The target is a DUF4873 domain-containing protein from Pseudonocardia.

Target sequence: MSTHDTSHDDDGYRGPATLTVGDREMAVQALLDARHEPLDGRMHWFGRLTGDDLADALGHRAADAVLTTPQGRSQARVGDVDAWGRYRVSGIGTPPFGLPVVDIDD

Starting binder: GKADNIRGVNLFTDGENVYIMLTRRIKKGVKKRYMIVTSNNVETVKRVLRKYLRRRSLKLMLLKSIREEKKKTSNPELLRIMDSFEEFVLELLQ

Co-folded model of the target and the binder:
């Protein structure tokens, strides 16, 4: 928890989320990050989702979706499952997990 | 403190939000942090930035990014935020 948790890797989001594909809402765990992309001048966010319902809902298909966390919601693209059952998720614009004011001296 | 490790301070927009990006040196390279700036937190962000804008080069870097981003922005709400930060940085450069 201590130094490693505070120093460098905590500006993303790790925690619960809801993935909505069409009419289907699925509880997932999300590991998300964001980066400004100079080529298009936009904020990009991306990460991985795991959850019991993802394989049944998506299989190996990609889908447009909405990803909702306690901190926000955003349009997303989901797909590209890996060998561990983790689905890639990404979007452009405001990340679904917020980017609060950071006082680094904390 | 950690303010000594700040290598960059930049502003950009995606047309929806204004962001401040902090680039900080860490043990294995650099790390970027982003803050969304809104009309409600502008003064809080400025307070934090006073701690980090230690060198003239960082102030000039931020000023340049604000001016470049304003050229690409037509949304008046975002421009008002950018104008506020430009004034803030110019005051720090005096």
């Amino acid at each position: 928890m201590s130094t490693h948790d505070t120093s460098h890797d905590d500006d993303g989001y790790r925690g619960p989320a809801t993935l909505t594909v069409g009419d289907r809402e699925m509880a997932v765990q999300a590991l998300l990050d964001a980066r400004h992309e100079p080529l298009d001048g936009r904020m990009h966010w991306f990460g991985r989702l795991t959850g019991d319902d993802l394989a049944d809902a998506l299989g190996h298909r990609a889908a447009d979706a909405v990803l909702t966390t306690p901190q926000g919601r955003s349009q997303a693209r989901v797909g590209d499952v890996d060998a561990w059952g983790r689905y890639r998720v990404s979007g452009i614009g405001t990340p679904p997990f917020g980017l609060p004011v950071v006082d680094i001296d904390d | 403190g950690k303010a000594d490790n700040i290598r960059g301070v930049n502003l950009f927009t995606d047309g929806e939000n204004v962001y401040i990006m902090l680039t900080r040196r860490i043990k294995k390279g650099v790390k970027k942090r982003y803050m969304i700036v809104t009309s409600n937190n502008v003064e809080t962000v400025k307070r934090v930035l006073r701690k980090y804008l230690r060198r003239r080069s960082l102030k000039l870097m931020l000023l340049k990014s604000i001016r470049e981003e304003k050229k690409k922005t037509s949304n008046p709400e975002l421009l008002r935020i950018m104008d506020s930060f430009e004034e803030f940085v110019l005051e720090l450069l005096q």

Every structure and binding outcome here is a prediction from modelling, not a measurement.

Q: Is the R33→P, M35→H variant predicted to outperform the starting binder?

A: No, it underperforms badly. Binder R33 and M35, in strand 3, together contact target D11, V101 and V102; the variant has no reliable placement. Proline may distort the strand, or histidine may suit the valines poorly. The start remains the template, the best design so far, on which each step builds.

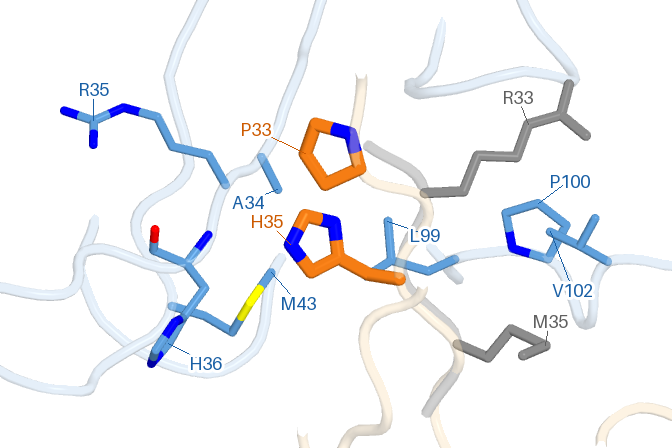
R33→P and M35→H (old side chains gray, new orange) near target H36, L99 and V102 (blue). Dashes in these pictures mark polar contacts in a single prediction; only those that persist from model to model count as bonds in the text.

Q: Would G1→S with L62→F make predicted binding better or worse?

A: Better. The binder's new serine hydrogen-bonds to target D105, where glycine had no stable contact. Position 62, in helix 2, makes no lasting contact either way, though its contribution cannot be separated. Both edits join the template.

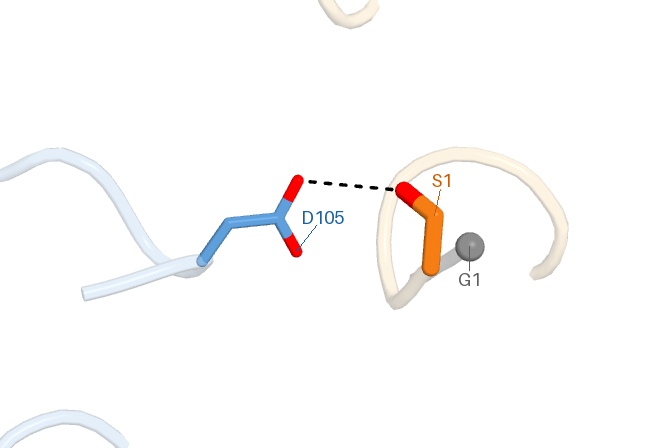
G1→S beside target D105.

Q: Is modelled binding preserved, improved or reduced following F12→Y and Y34→W?

A: Greatly reduced. In the template, both rings rest against target H36 and M43, and Y34 hydrogen-bonds to the H36 backbone. The variant finds no convincing fit, perhaps because this patch cannot accommodate an extra hydroxyl or a larger ring.

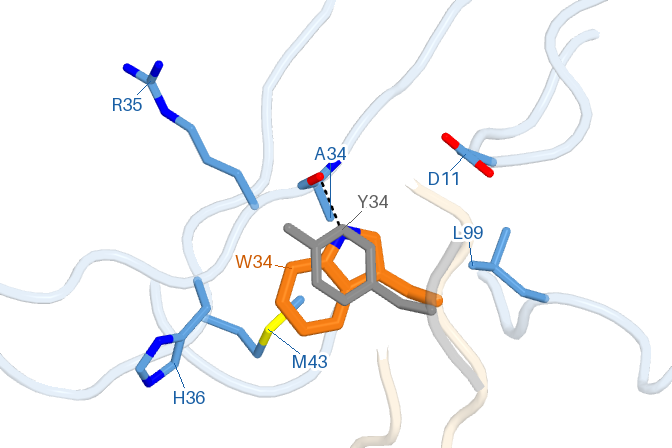
Y34→W near target R35, H36 and M43.

Q: Is D14→E expected to bind better, worse or the same?

A: About the same. The longer binder side chain forms a salt bridge with target R42 and a hydrogen bond to the M43 backbone. Packing against target D9, D10 and L99 is lost, possibly cancelling the gain. The template keeps D14.

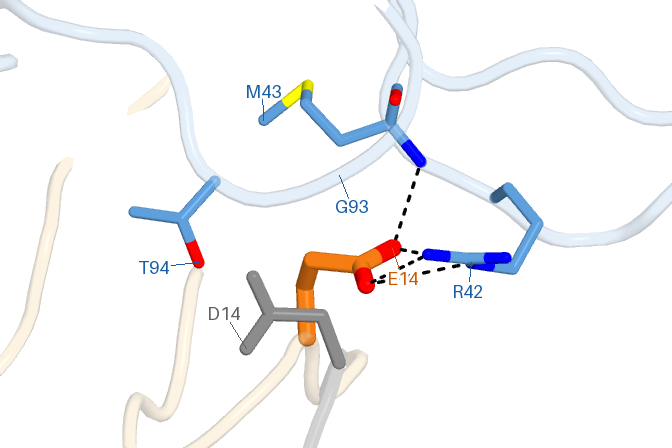
D14→E, with the old binder overlaid on the new pose, near target R42 and M43.

Q: Does I36→Q with Y52→V beat the template in predicted binding?

A: No, it is on par. Binder Q36 loses packing on target L99 but keeps their backbone hydrogen bond. V52 gives up tyrosine's hydrogen bonds yet still touches target I104. These surviving contacts may suffice. Neither edit is kept.

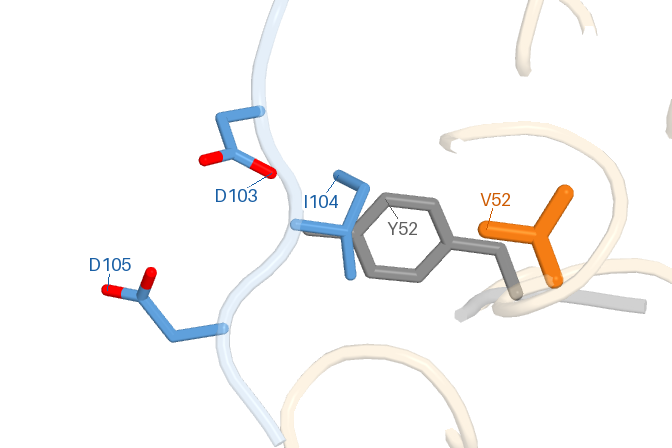
Y52→V near target D103, I104 and D105.

Q: Would V45→I be expected to bind better or worse?

A: Better. This helix 1 position still contacts target V101, while binder L22, M35 and Y52 gain contacts with target V102. The slightly larger hydrophobic side chain may seat the target's tail more snugly. I45 enters the template.

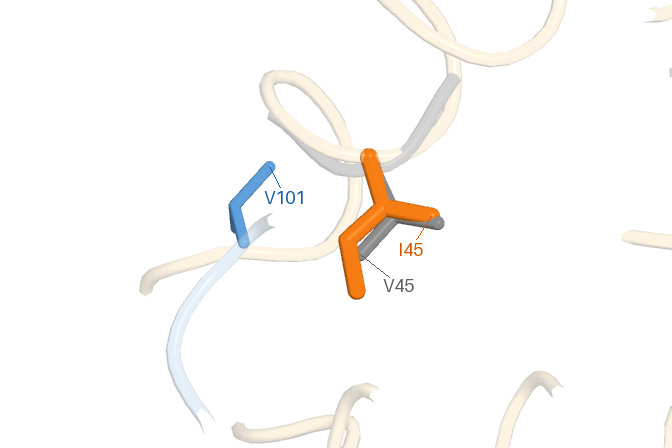
V45→I beside target V101.

Q: Does F12→Q preserve, improve or reduce predicted binding?

A: It reduces it sharply. Binder F12, in strand 1, lies against target H36 and M43, and with glutamine no dependable complex emerges. This lone edit suggests that the patch needs a broad, nonpolar partner.

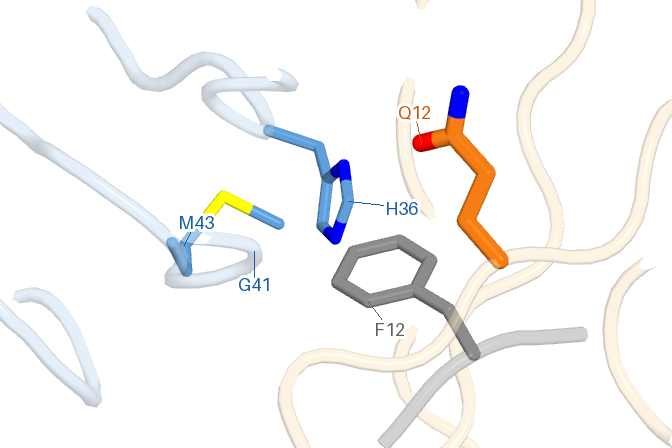
F12→Q near target H36, G41 and M43.

Q: Is modelled binding better, worse or the same with N41→L?

A: Worse. Either residue in this binder loop touches target V101, but the backbone hydrogen bond between binder I36 and target L99 disappears. Asparagine may help maintain the local geometry behind that pairing.

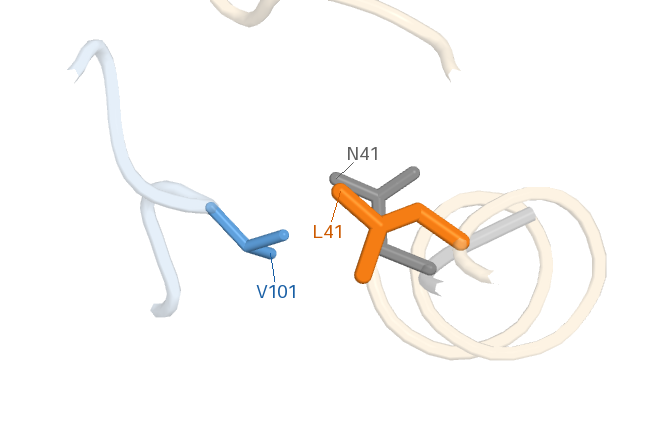
N41→L beside target V101.

Q: Is S1→M with Y34→Q predicted to outperform the template?

A: No, it falls far short, with no trustworthy bound arrangement. Binder S1 only grazes target D105 by this step, whereas Y34 spans target R35, H36 and M43. Losing the ring is the likelier cause.

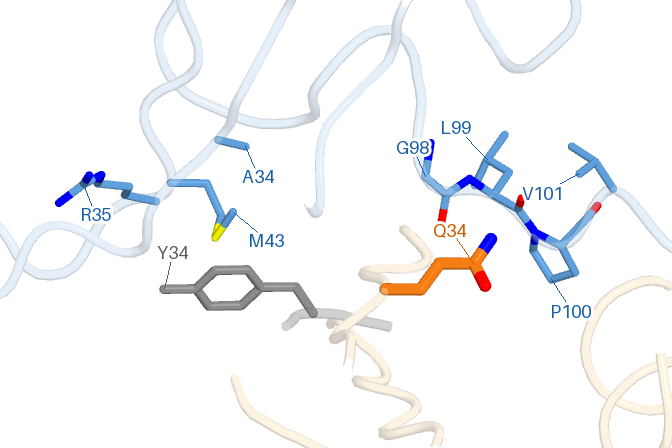
Y34→Q near target R35, M43 and L99.

Q: Would K2→N with F12→Y give better or worse computed binding?

A: Far worse. Binder N2 adds a hydrogen bond to the backbone of target I104, but Y12 holds only target H36, losing M43. Contacts with target T94, V101 and V102 also drop away. The hydroxyl may suit the methionine patch poorly.

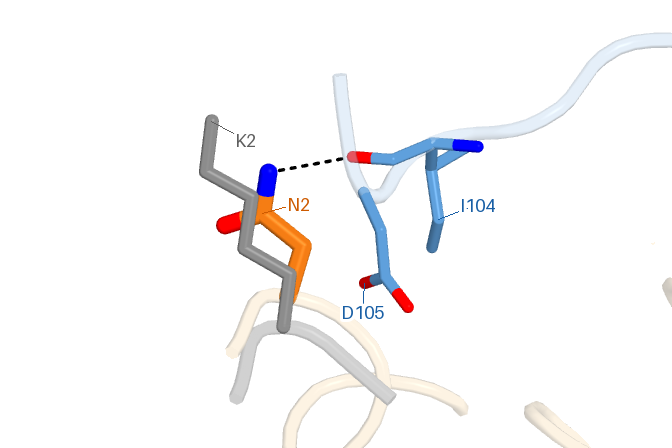
K2→N near target I104 and D105.

Q: Is predicted binding preserved, improved or reduced after R33→P and Y34→F?

A: Heavily reduced, and the binder's placement becomes uncertain. Proline cannot make arginine's salt bridge to target D11, and phenylalanine lacks the hydroxyl that presumably bonds to the backbone of target H36. Either loss could matter.

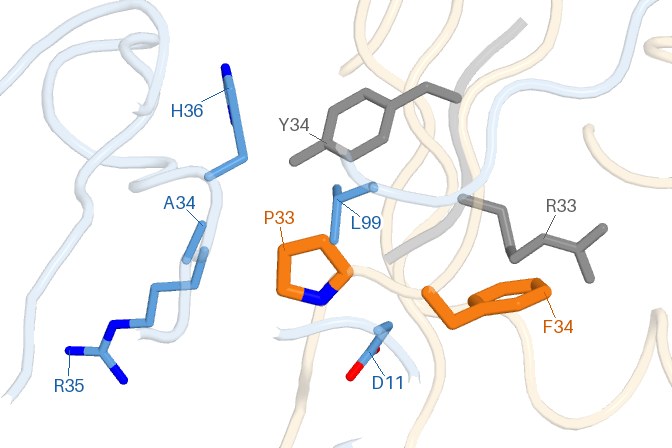
R33→P and Y34→F, with the old binder overlaid on the new pose, near target D11 and H36.

Q: Is R24→F with R33→G expected to bind better, worse or the same?

A: Much worse, with no credible fit. Binder R24 has no persistent target contact, while R33 engages target D11 and V102. Suspicion falls on glycine, which removes that side chain and may loosen the strand.

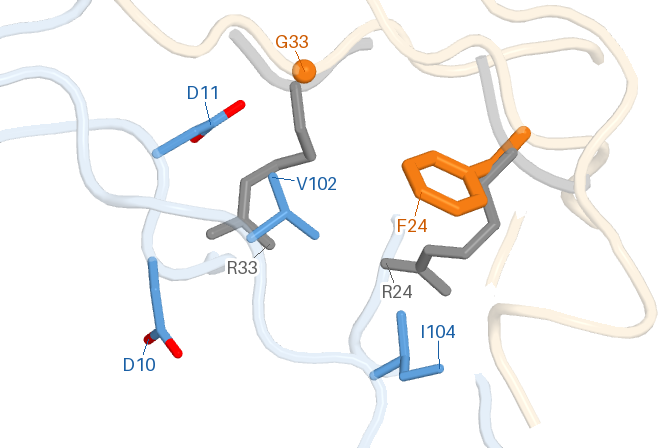
R24→F and R33→G near target D10, D11 and V102.

Q: Does K32→R with K70→R surpass the template in modelled binding?

A: No, the two are level. Both edits conserve positive charge at peripheral positions: binder residue 32 only brushes target D11, and residue 70 has no regular partner, before or after. The template is unchanged.

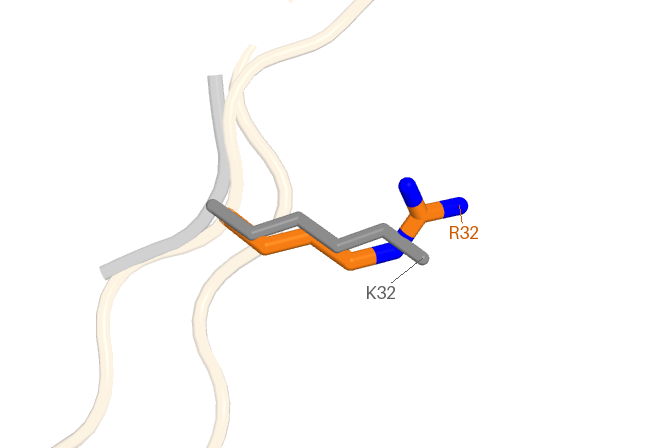
K32→R, with no target residue close enough to draw.

Q: Would I36→R with V48→K be predicted to bind better or worse?

A: Far worse. Binder K48 forms a salt bridge with target D103, but K51 loses its own, so the bridge merely moves. Binder R36 keeps the backbone bond to target L99 without the packing. Charges may sit badly at these hydrophobic positions.

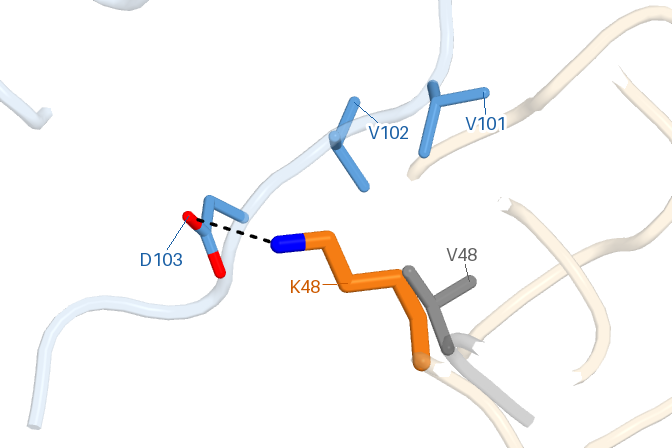
V48→K near target V101, V102 and D103.

Q: Do Y19→M and K51→N preserve, improve or reduce computed binding?

A: They reduce it severely, leaving no well-defined complex. In the template, Y19 in strand 2 covers target M43 and L99, and K51 pairs with target D103. Losing the ring, the charge or both could explain it.

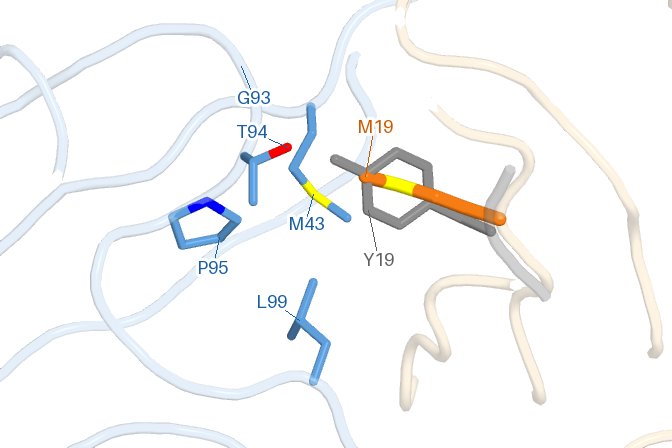
Y19→M near target M43, P95 and L99.

Q: Is predicted binding better, worse or the same with E16→Y and K51→N?

A: Much worse. Binder position 16 loses its hydrogen bond to target T94 and merely skims R42. Position 51 trades its salt bridge with target D103 for a hydrogen bond to D105. Both K51→N variants fare badly, hinting that the charge matters, though neither isolates it.

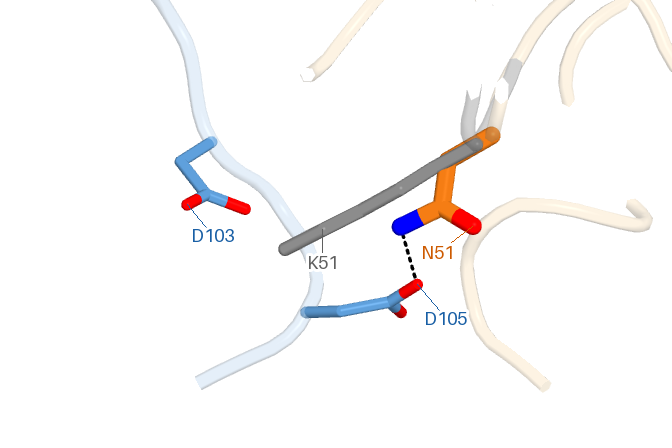
K51→N near target D103 and D105.

Q: Is F12→Y with K31→E expected to outperform the template?

A: No, it does far worse and cannot be placed reliably. Binder K31 forms salt bridges with target D9 and D11, which glutamate would probably repel. F12→Y may share the blame, since every variant carrying it ranks poorly.

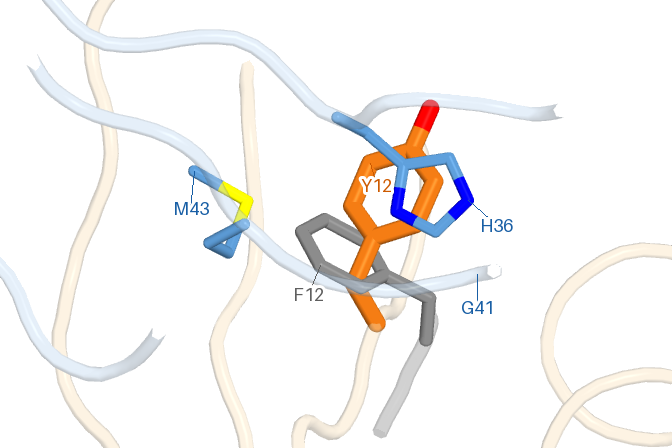
F12→Y near target H36, G41 and M43.

Q: Would T13→V with T44→K make modelled binding better or worse?

A: Better. Binder K44 touches target V101 as threonine did, and V13 loses a faint contact with target G41. Nearby, binder D14 gains a salt bridge to target R42 and a hydrogen bond to the M43 backbone, while E16 releases target T94. Similar bonds brought D14→E no advantage, so contacts do not fully explain this step. Both edits are kept.

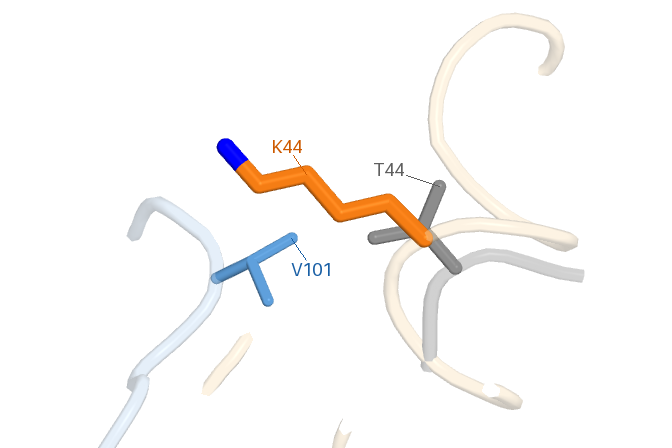
T44→K beside target V101.

The best design carries G1→S, T13→V, T44→K, V45→I and L62→F. Its interface is confidently modelled, and it is predicted to bind far better than the start.

Final binder: SKADNIRGVNLFVDGENVYIMLTRRIKKGVKKRYMIVTSNNVEKIKRVLRKYLRRRSLKLMFLKSIREEKKKTSNPELLRIMDSFEEFVLELLQ

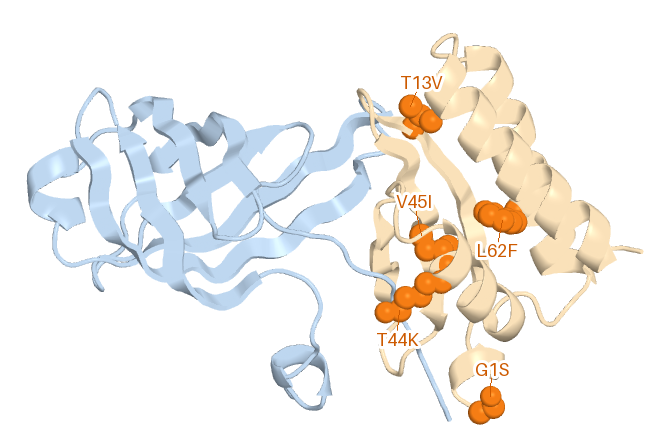
The final complex, with the target pale blue, the binder pale orange and side chains that differ from the start as orange spheres.

The predictions favor aromatic binder residues around target H36 and M43: phenylalanine at 12, the clearest requirement, and tyrosines at 19 and 34. Along the target's tail, from L99 to I104, they favor backbone pairing at binder position 36 and hydrophobic packing from M35, I45 and V48, with isoleucine preferred to valine at 45. Positive binder residues at 31, 33 and 51 complement the target's aspartates, although that evidence comes from paired edits.

They argue against added polarity at binder position 12, leucine at 41 and, less certainly, replacing Y34, proline or glycine at 33, an acid at 31, or charges at 36 and 48 together. A new polar bond offers little predicted benefit when it costs existing packing or displaces another salt bridge.